# Nanobody designs against a gamma-butyrobetaine hydroxylase-like domain

The target is the gamma-butyrobetaine hydroxylase-like N-terminal domain-containing protein of Methylacidiphilum caldifontis.

Target sequence: MIFPRHVDIVGHYLAIQWNDQSESLILLEKLRKNCPCALCQGESTILTQKKAPSLSYSPQSMELKETRIVGSYGLQCFWADGHQTGIYPFSLLYELGKENS

Starting nanobody, numbered sequentially along the chain: QVQLQESGGGLVQAGGSLRLSCAASGTISSLLMDGWYRQAPGKEREFVAAIYREGVTDYADSVKGRFTISRDNAKNTVYLQMNSLKPEDTAVYYCAVTDFSFSRFKPSTYWGQGTQVTVSS

Here is the predicted structure of the unmutated complex.
Amino acid sequence: MIFPRHVDIVGHYLAIQWNDQSESLILLEKLRKNCPCALCQGESTILTQKKAPSLSYSPQSMELKETRIVGSYGLQCFWADGHQTGIYPFSLLYELGKENS
Amino acid sequence: QVQLQESGGGLVQAGGSLRLSCAASGTISSLLMDGWYRQAPGKEREFVAAIYREGVTDYADSVKGRFTISRDNAKNTVYLQMNSLKPEDTAVYYCAVTDFSFSRFKPSTYWGQGTQVTVSS
Repeated sequence: MIFPRHVDIVGHYLAIQWNDQSESLILLEKLRKNCPCALCQGESTILTQKKAPSLSYSPQSMELKETRIVGSYGLQCFWADGHQTGIYPFSLLYELGKENS
Repeated sequence: QVQLQESGGGLVQAGGSLRLSCAASGTISSLLMDGWYRQAPGKEREFVAAIYREGVTDYADSVKGRFTISRDNAKNTVYLQMNSLKPEDTAVYYCAVTDFSFSRFKPSTYWGQGTQVTVSS
């Protein structure tokens, strides 16, 4: 099972060192745009298969104030705009930290 | 240790263009950001533009649409293309690089010495 050994907020990045000794730097904009909570996922209904992202973000919505490990599976992120409903499974964070491009 | 060398500053007429360059040398562990800042006489240093390791860019409102930041990874060089220059853009321009060390779990920011940009009316 993948899980974080170290997590910290570094400027505009979330830095994670994983139990397999791999390392991730996830841009906070990317993290926010991939928030898995129901409110953020409302833009991905079955009627929006081609819809461009329409969410309006502020600088505060991209400023991460705090993270908290939840159970044994996820990381809750607390944003400066007050958004805190996103609990990111560790597998999601691991995949976000891998560059495919 | 990272060393930064800015170039491309100078005197230009209002409405003109300049291209600033910032060449980085030395050891970079995990680059987080390249940025440009400026400081006019008697004012605090202010953010101008940034480019992140993923290529995402950010700009101060005062320069958006007129300035473009870009990076040549093969040359470890970041550029600031400045178009439609105004007298208010007169300042010393500094490049900055933020690097992150997983062994120390700490960021470090390095600054260039600055290049003067003067825009005459």

Every structure and binding outcome described here is computed rather than measured.

## Design 1: L32I

With L32I, the binder is expected to bind less tightly. Leu32 in CDR1 lies against the target's Val10, Tyr13 and Leu25 and makes a backbone hydrogen bond to Tyr13. The isoleucine variant cannot be placed reliably, perhaps because branching near the backbone fits this patch poorly. The starting sequence remains the incumbent.

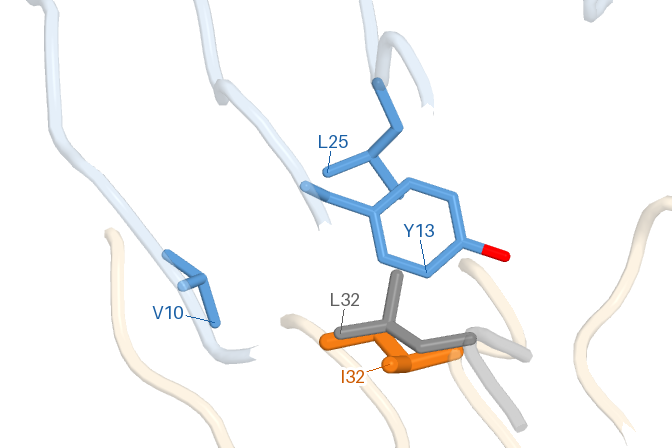
L32I beside target Val10, Tyr13 and Leu25, with the old side chain gray, the new one orange and target residues blue. Each close-up shows one of several predicted models, with close polar atoms joined by dashes; the text goes by what most predictions agree on, which may be fewer bonds.

## Design 2: R53I and V56H

Against the incumbent, the R53I/V56H variant loses on predicted affinity. In CDR2, Arg53 touches the target's Tyr13 and Leu25, with a backbone hydrogen bond to Tyr13, while Val56 covers target Leu27. No dependable binding mode emerges, and the loss cannot be assigned to either replacement. Both are dropped.

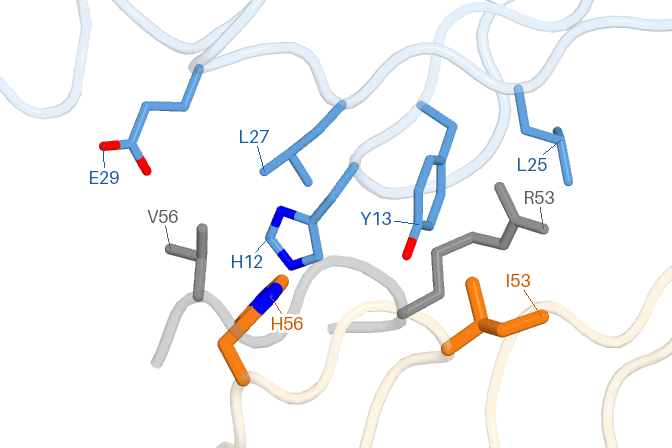
R53I and V56H with target His12, Tyr13, Leu25, Leu27 and Glu29.

## Design 3: S30R and E54Q

Introduced together, S30R and E54Q produce a predicted gain in binding. Ser30 in CDR1 only grazes the target's Leu25, whereas arginine lies along it and forms a salt bridge with target Glu23. In CDR2, Glu54 hydrogen-bonds to and rests against target Tyr13; glutamine meets target Asn100 instead. The salt bridge is a plausible cause, but the effects are not separated. This pair becomes the incumbent.

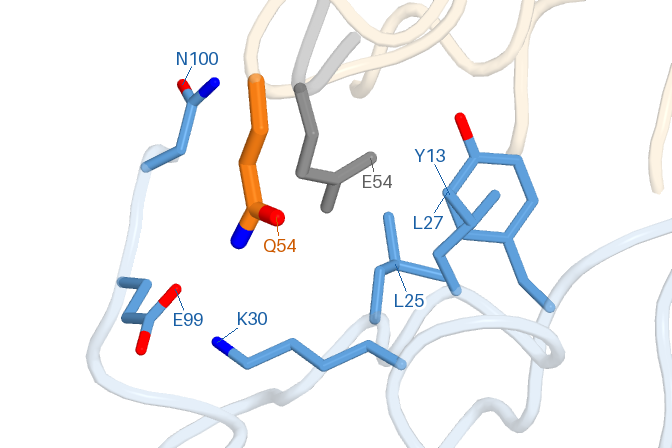
E54Q with target Tyr13, Leu25, Leu27, Lys30, Glu99 and Asn100.

## Design 4: P107H

P107H is expected to weaken binding substantially. Pro107 in CDR3 sits against the target's Val10, and with histidine the binder's placement becomes uncertain. In this sequence, the loop may depend on proline's rigidity. Proline stays.

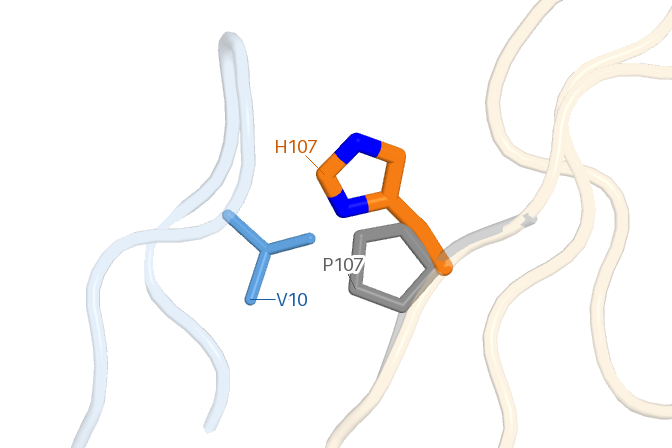
P107H next to target Val10.

## Design 5: T98S

With T98S, the binder is expected to bind more tightly. Neither threonine nor serine at this CDR3 position touches the target consistently. Elsewhere, binder Gln54 picks up target Glu99, and binder Phe100 leaves target Leu25. Removing a methyl group may let the loop settle differently, but the contacts do not explain the gain. Ser98 is carried forward.

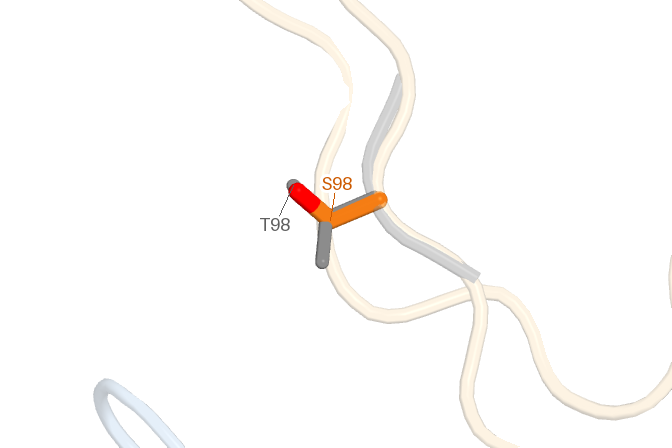
T98S, with no target residue close enough to draw.

## Design 6: R53A

Against the incumbent, the R53A variant loses on predicted affinity. Alanine keeps the backbone hydrogen bond and contact with the target's Tyr13 but falls short of Leu25. Binder Gln54 also loses target Glu99, while binder Phe102 gains target Ser24. Arginine's long aliphatic stem probably helps cover Leu25, and it is retained.

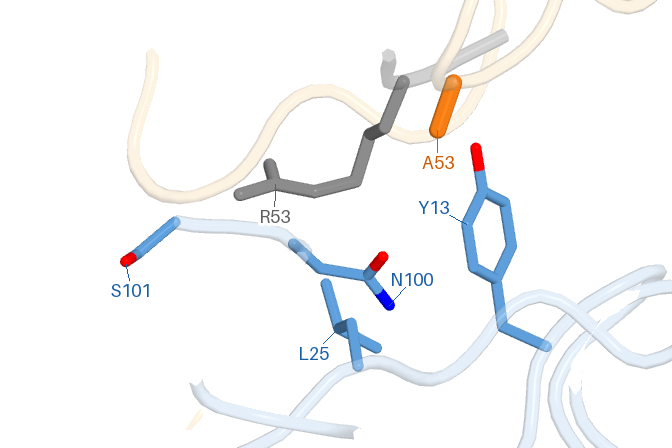
R53A with target Tyr13, Leu25, Asn100 and Ser101.

## Design 7: V56S and F105L

Introduced into the incumbent, V56S and F105L produce a large predicted loss in binding. Val56 covers the target's Leu27, and Phe105 in CDR3 spreads over target His6, Val7, Asp8 and Ala15. The variant has no convincing docked position. Both replacements remove nonpolar surface, so either could be responsible, and neither is kept.

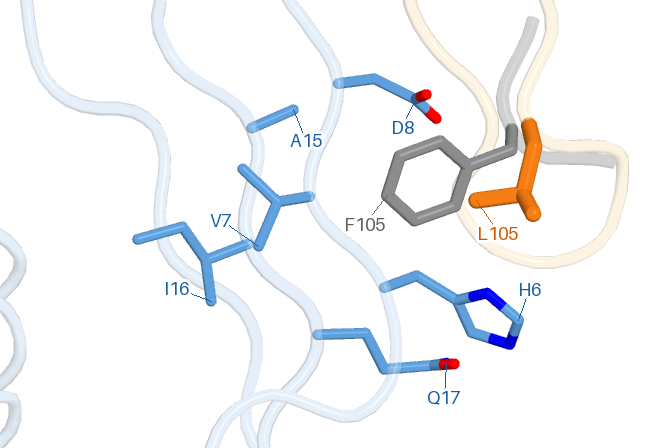
F105L with target His6, Val7, Asp8, Ala15, Ile16 and Gln17.

## Design 8: F105R

F105R is expected to improve binding. Arginine gives up phenylalanine's contacts with the target's Val7 and Ala15, but it stays against His6, hydrogen-bonds to it and forms a salt bridge with Asp8. This stretch of target strand seems better served by a charged hydrogen-bond donor than by an aromatic ring. Arg105 joins the incumbent.

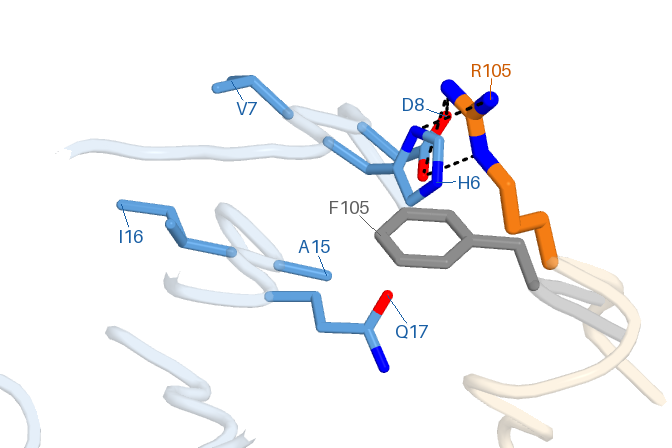
F105R with target His6, Val7, Asp8, Ala15, Ile16 and Gln17.

## Design 9: P107H

With P107H, the binder is now expected to bind more tightly. Histidine keeps proline's contact with the target's Val10, and binder Leu32 regains its own contact there. The only differences from design 4 are Ser98 and Arg105, so one or both presumably let CDR3 accommodate histidine, perhaps by anchoring the loop. His107 is kept.

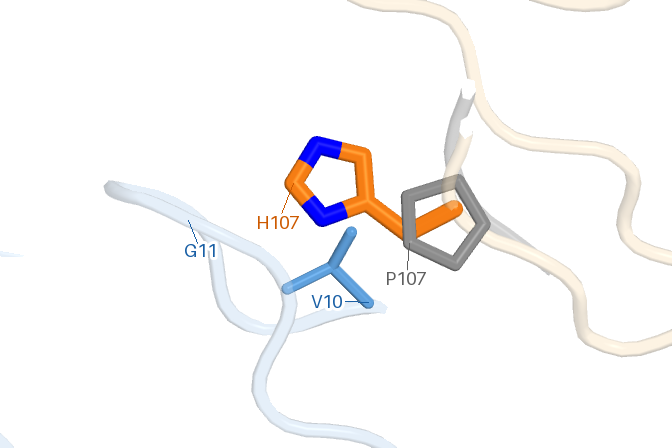
P107H with target Val10 and Gly11.

## Design 10: R105N

Against the incumbent, the R105N variant loses heavily on predicted affinity. Short, neutral asparagine only brushes the target's His6 and Asp8, forfeiting the hydrogen bond and salt bridge. Binder Leu32 also loses target Val10, and binder Phe100 loses Asp8. Polarity without reach or charge appears insufficient, so Arg105 stays.

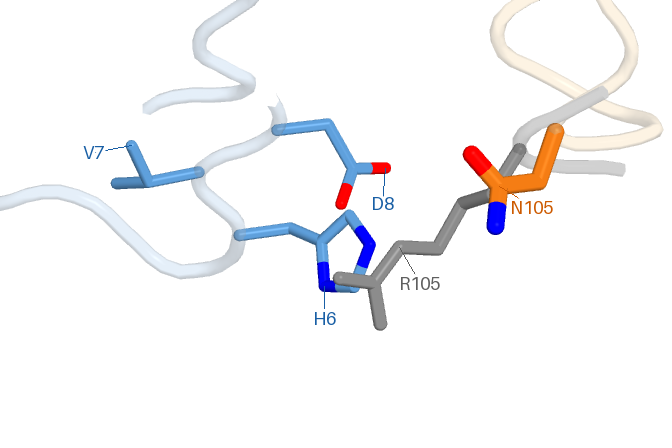
R105N with target His6, Val7 and Asp8.

## Design 11: R105F

Introduced into the incumbent, R105F produces a large predicted loss in binding. The restored ring reaches the target's His6 and Asp8 but makes neither polar bond, and binder Phe100 again loses Asp8. This suggests that bulk cannot stand in for arginine's chemistry. As in design 4, Phe105 and His107 fare badly together, and the reversion is dropped.

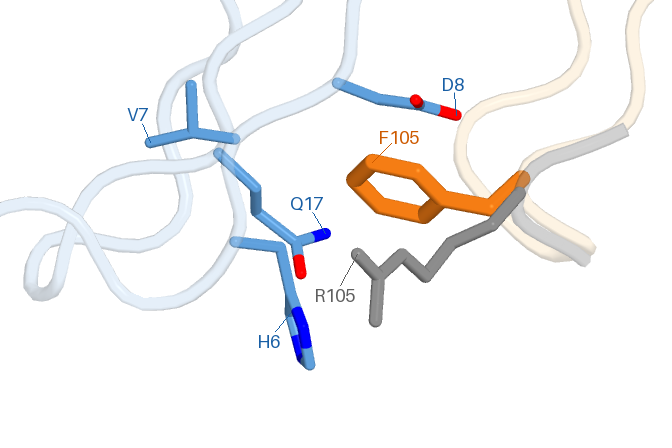
R105F with target His6, Val7, Asp8 and Gln17.

## Design 12: L32I

L32I is expected to weaken binding in this background too. Isoleucine still touches the target's Val10, Tyr13 and Leu25, but the backbone hydrogen bond to Tyr13 disappears. A new hydrogen bond from binder Tyr52 to target His12 apparently does not compensate. The beta branch may disturb the local backbone, and leucine is retained.

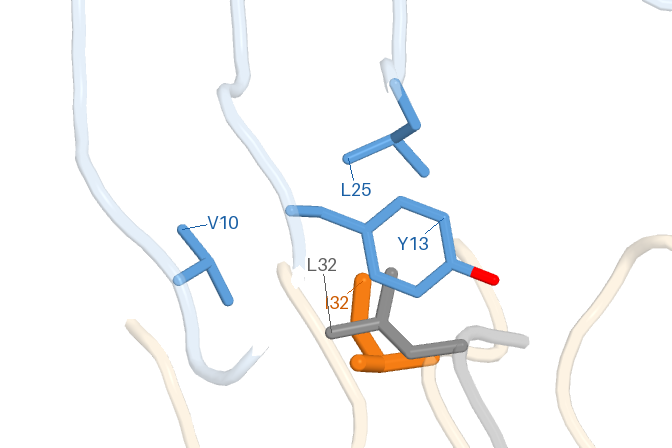
L32I with target Val10, Tyr13 and Leu25.

## Design 13: Y52L

With Y52L, the binder is expected to bind far less tightly. Tyr52 in CDR2 spans the target's His12, Tyr13 and Leu27, and the leucine variant finds no trustworthy orientation. A broad, flat ring probably covers this partly aromatic surface in a way leucine cannot. The incumbent stands.

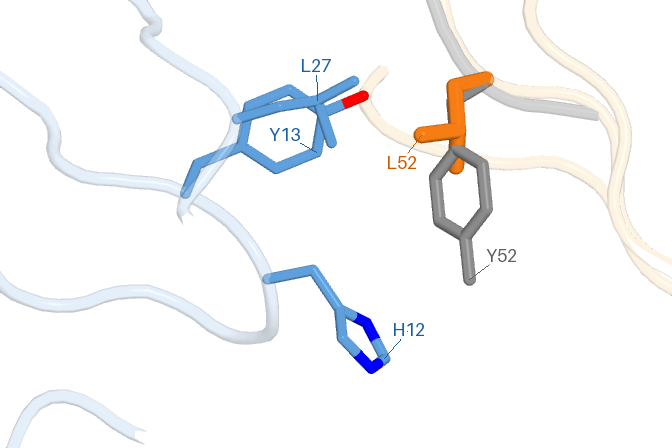
The Y52L variant laid onto the incumbent's pose, with target His12, Tyr13 and Leu27.

## Design 14: L32E

Against the incumbent, the L32E variant loses badly on predicted affinity. The modelled complex is too uncertain to interpret, but a carboxylate in leucine's place would face the target's Val10, Tyr13 and Leu25. Burying a charge on that nonpolar patch is likely to be costly. Leu32 stays.

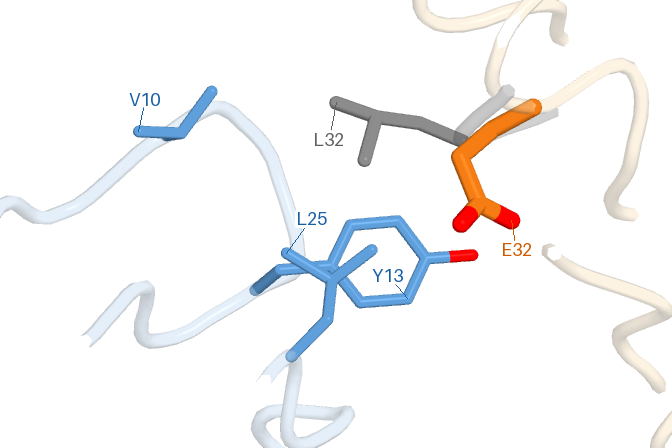
L32E with target Val10, Tyr13 and Leu25.

## Design 15: R30L

Introduced into the incumbent, R30L produces a large predicted loss in binding. Leucine still touches the target's Leu25 but cannot pair with Glu23. The binder shifts: its Arg53 no longer rests against target Tyr13 and Leu25, and its Phe100 loses target Asp8. The salt bridge seems to help position the whole nanobody, so Arg30 is retained.

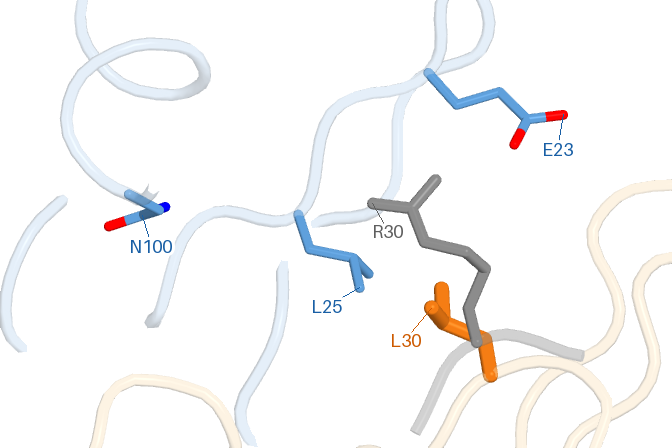
R30L with target Glu23, Leu25 and Asn100.

## Design 16: R30Y

R30Y is expected to weaken binding, though less severely than R30L. Tyrosine lies against the target's Glu23 and Leu25 and trades the salt bridge for a hydrogen bond to Glu23. A neutral donor appears to do only part of arginine's job. The incumbent is unchanged.

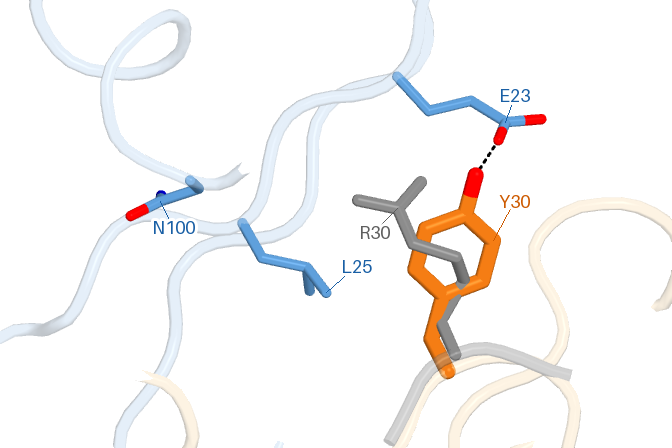
R30Y with target Glu23, Leu25 and Asn100.

## Design 17: F102L

With F102L, the binder is expected to bind much less tightly. Phe102 in CDR3 bridges the target's Ala15, Ile16, Glu23 and Leu25, and with leucine the binding mode is unresolved. The smaller side chain probably cannot fill this site between strands. Phenylalanine stays.

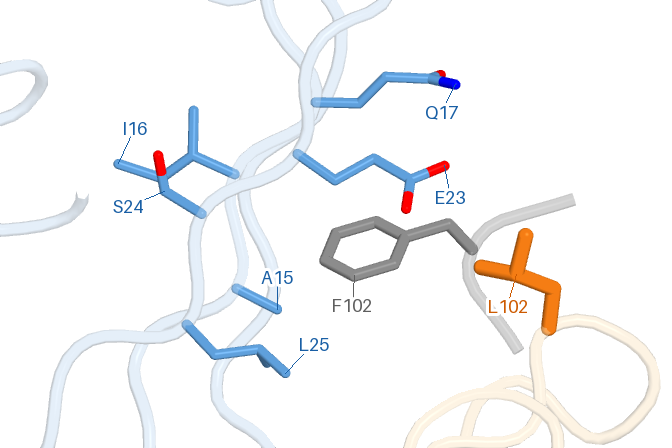
The F102L variant laid onto the incumbent's pose, with target Ala15, Ile16, Gln17, Glu23, Ser24 and Leu25.

## The final design

The best overall is design 9, carrying S30R, E54Q, T98S, F105R and P107H. It is predicted to bind far better than the starting nanobody, with a confidently modelled interface.

Final sequence: QVQLQESGGGLVQAGGSLRLSCAASGTISRLLMDGWYRQAPGKEREFVAAIYRQGVTDYADSVKGRFTISRDNAKNTVYLQMNSLKPEDTAVYYCAVSDFSFSRRKHSTYWGQGTQVTVSS

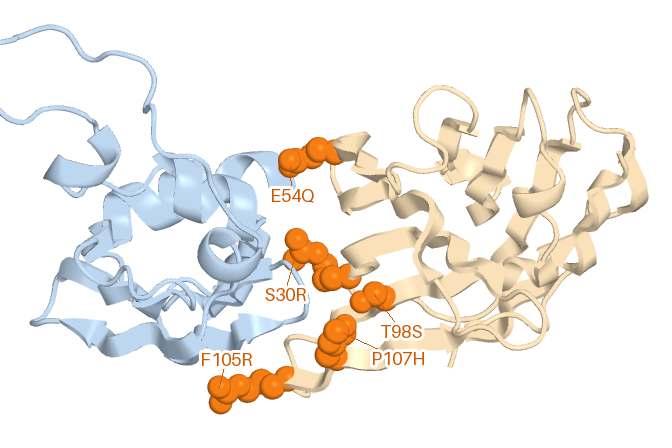
The final complex, with the target pale blue, the binder pale orange and side chains that differ from the start as orange spheres.

## What this target wants from a binder

The predictions favor close coverage of the target's nonpolar strand surface, flanked by salt bridges. In the center, they prefer binder Leu32 against target Val10, Tyr13 and Leu25, with its backbone hydrogen bond intact, and aromatic rings at binder positions 52 and 102. A long side chain at binder position 53 helps cover Leu25. Binder Val56 and Phe100 also sit in the interface, though neither is tested alone.

At the edges, the predictions favor long, positive side chains: binder Arg30 for target Glu23, and binder Arg105 for target Asp8 and His6. The binder's Ser98 appears to help indirectly, and its His107, against target Val10, is favored only with Ser98 and Arg105 present.

They disfavor beta branching or negative charge at binder position 32, leucine at 52 or 102, alanine at 53, and the neutral substitutes tried at 30 and 105.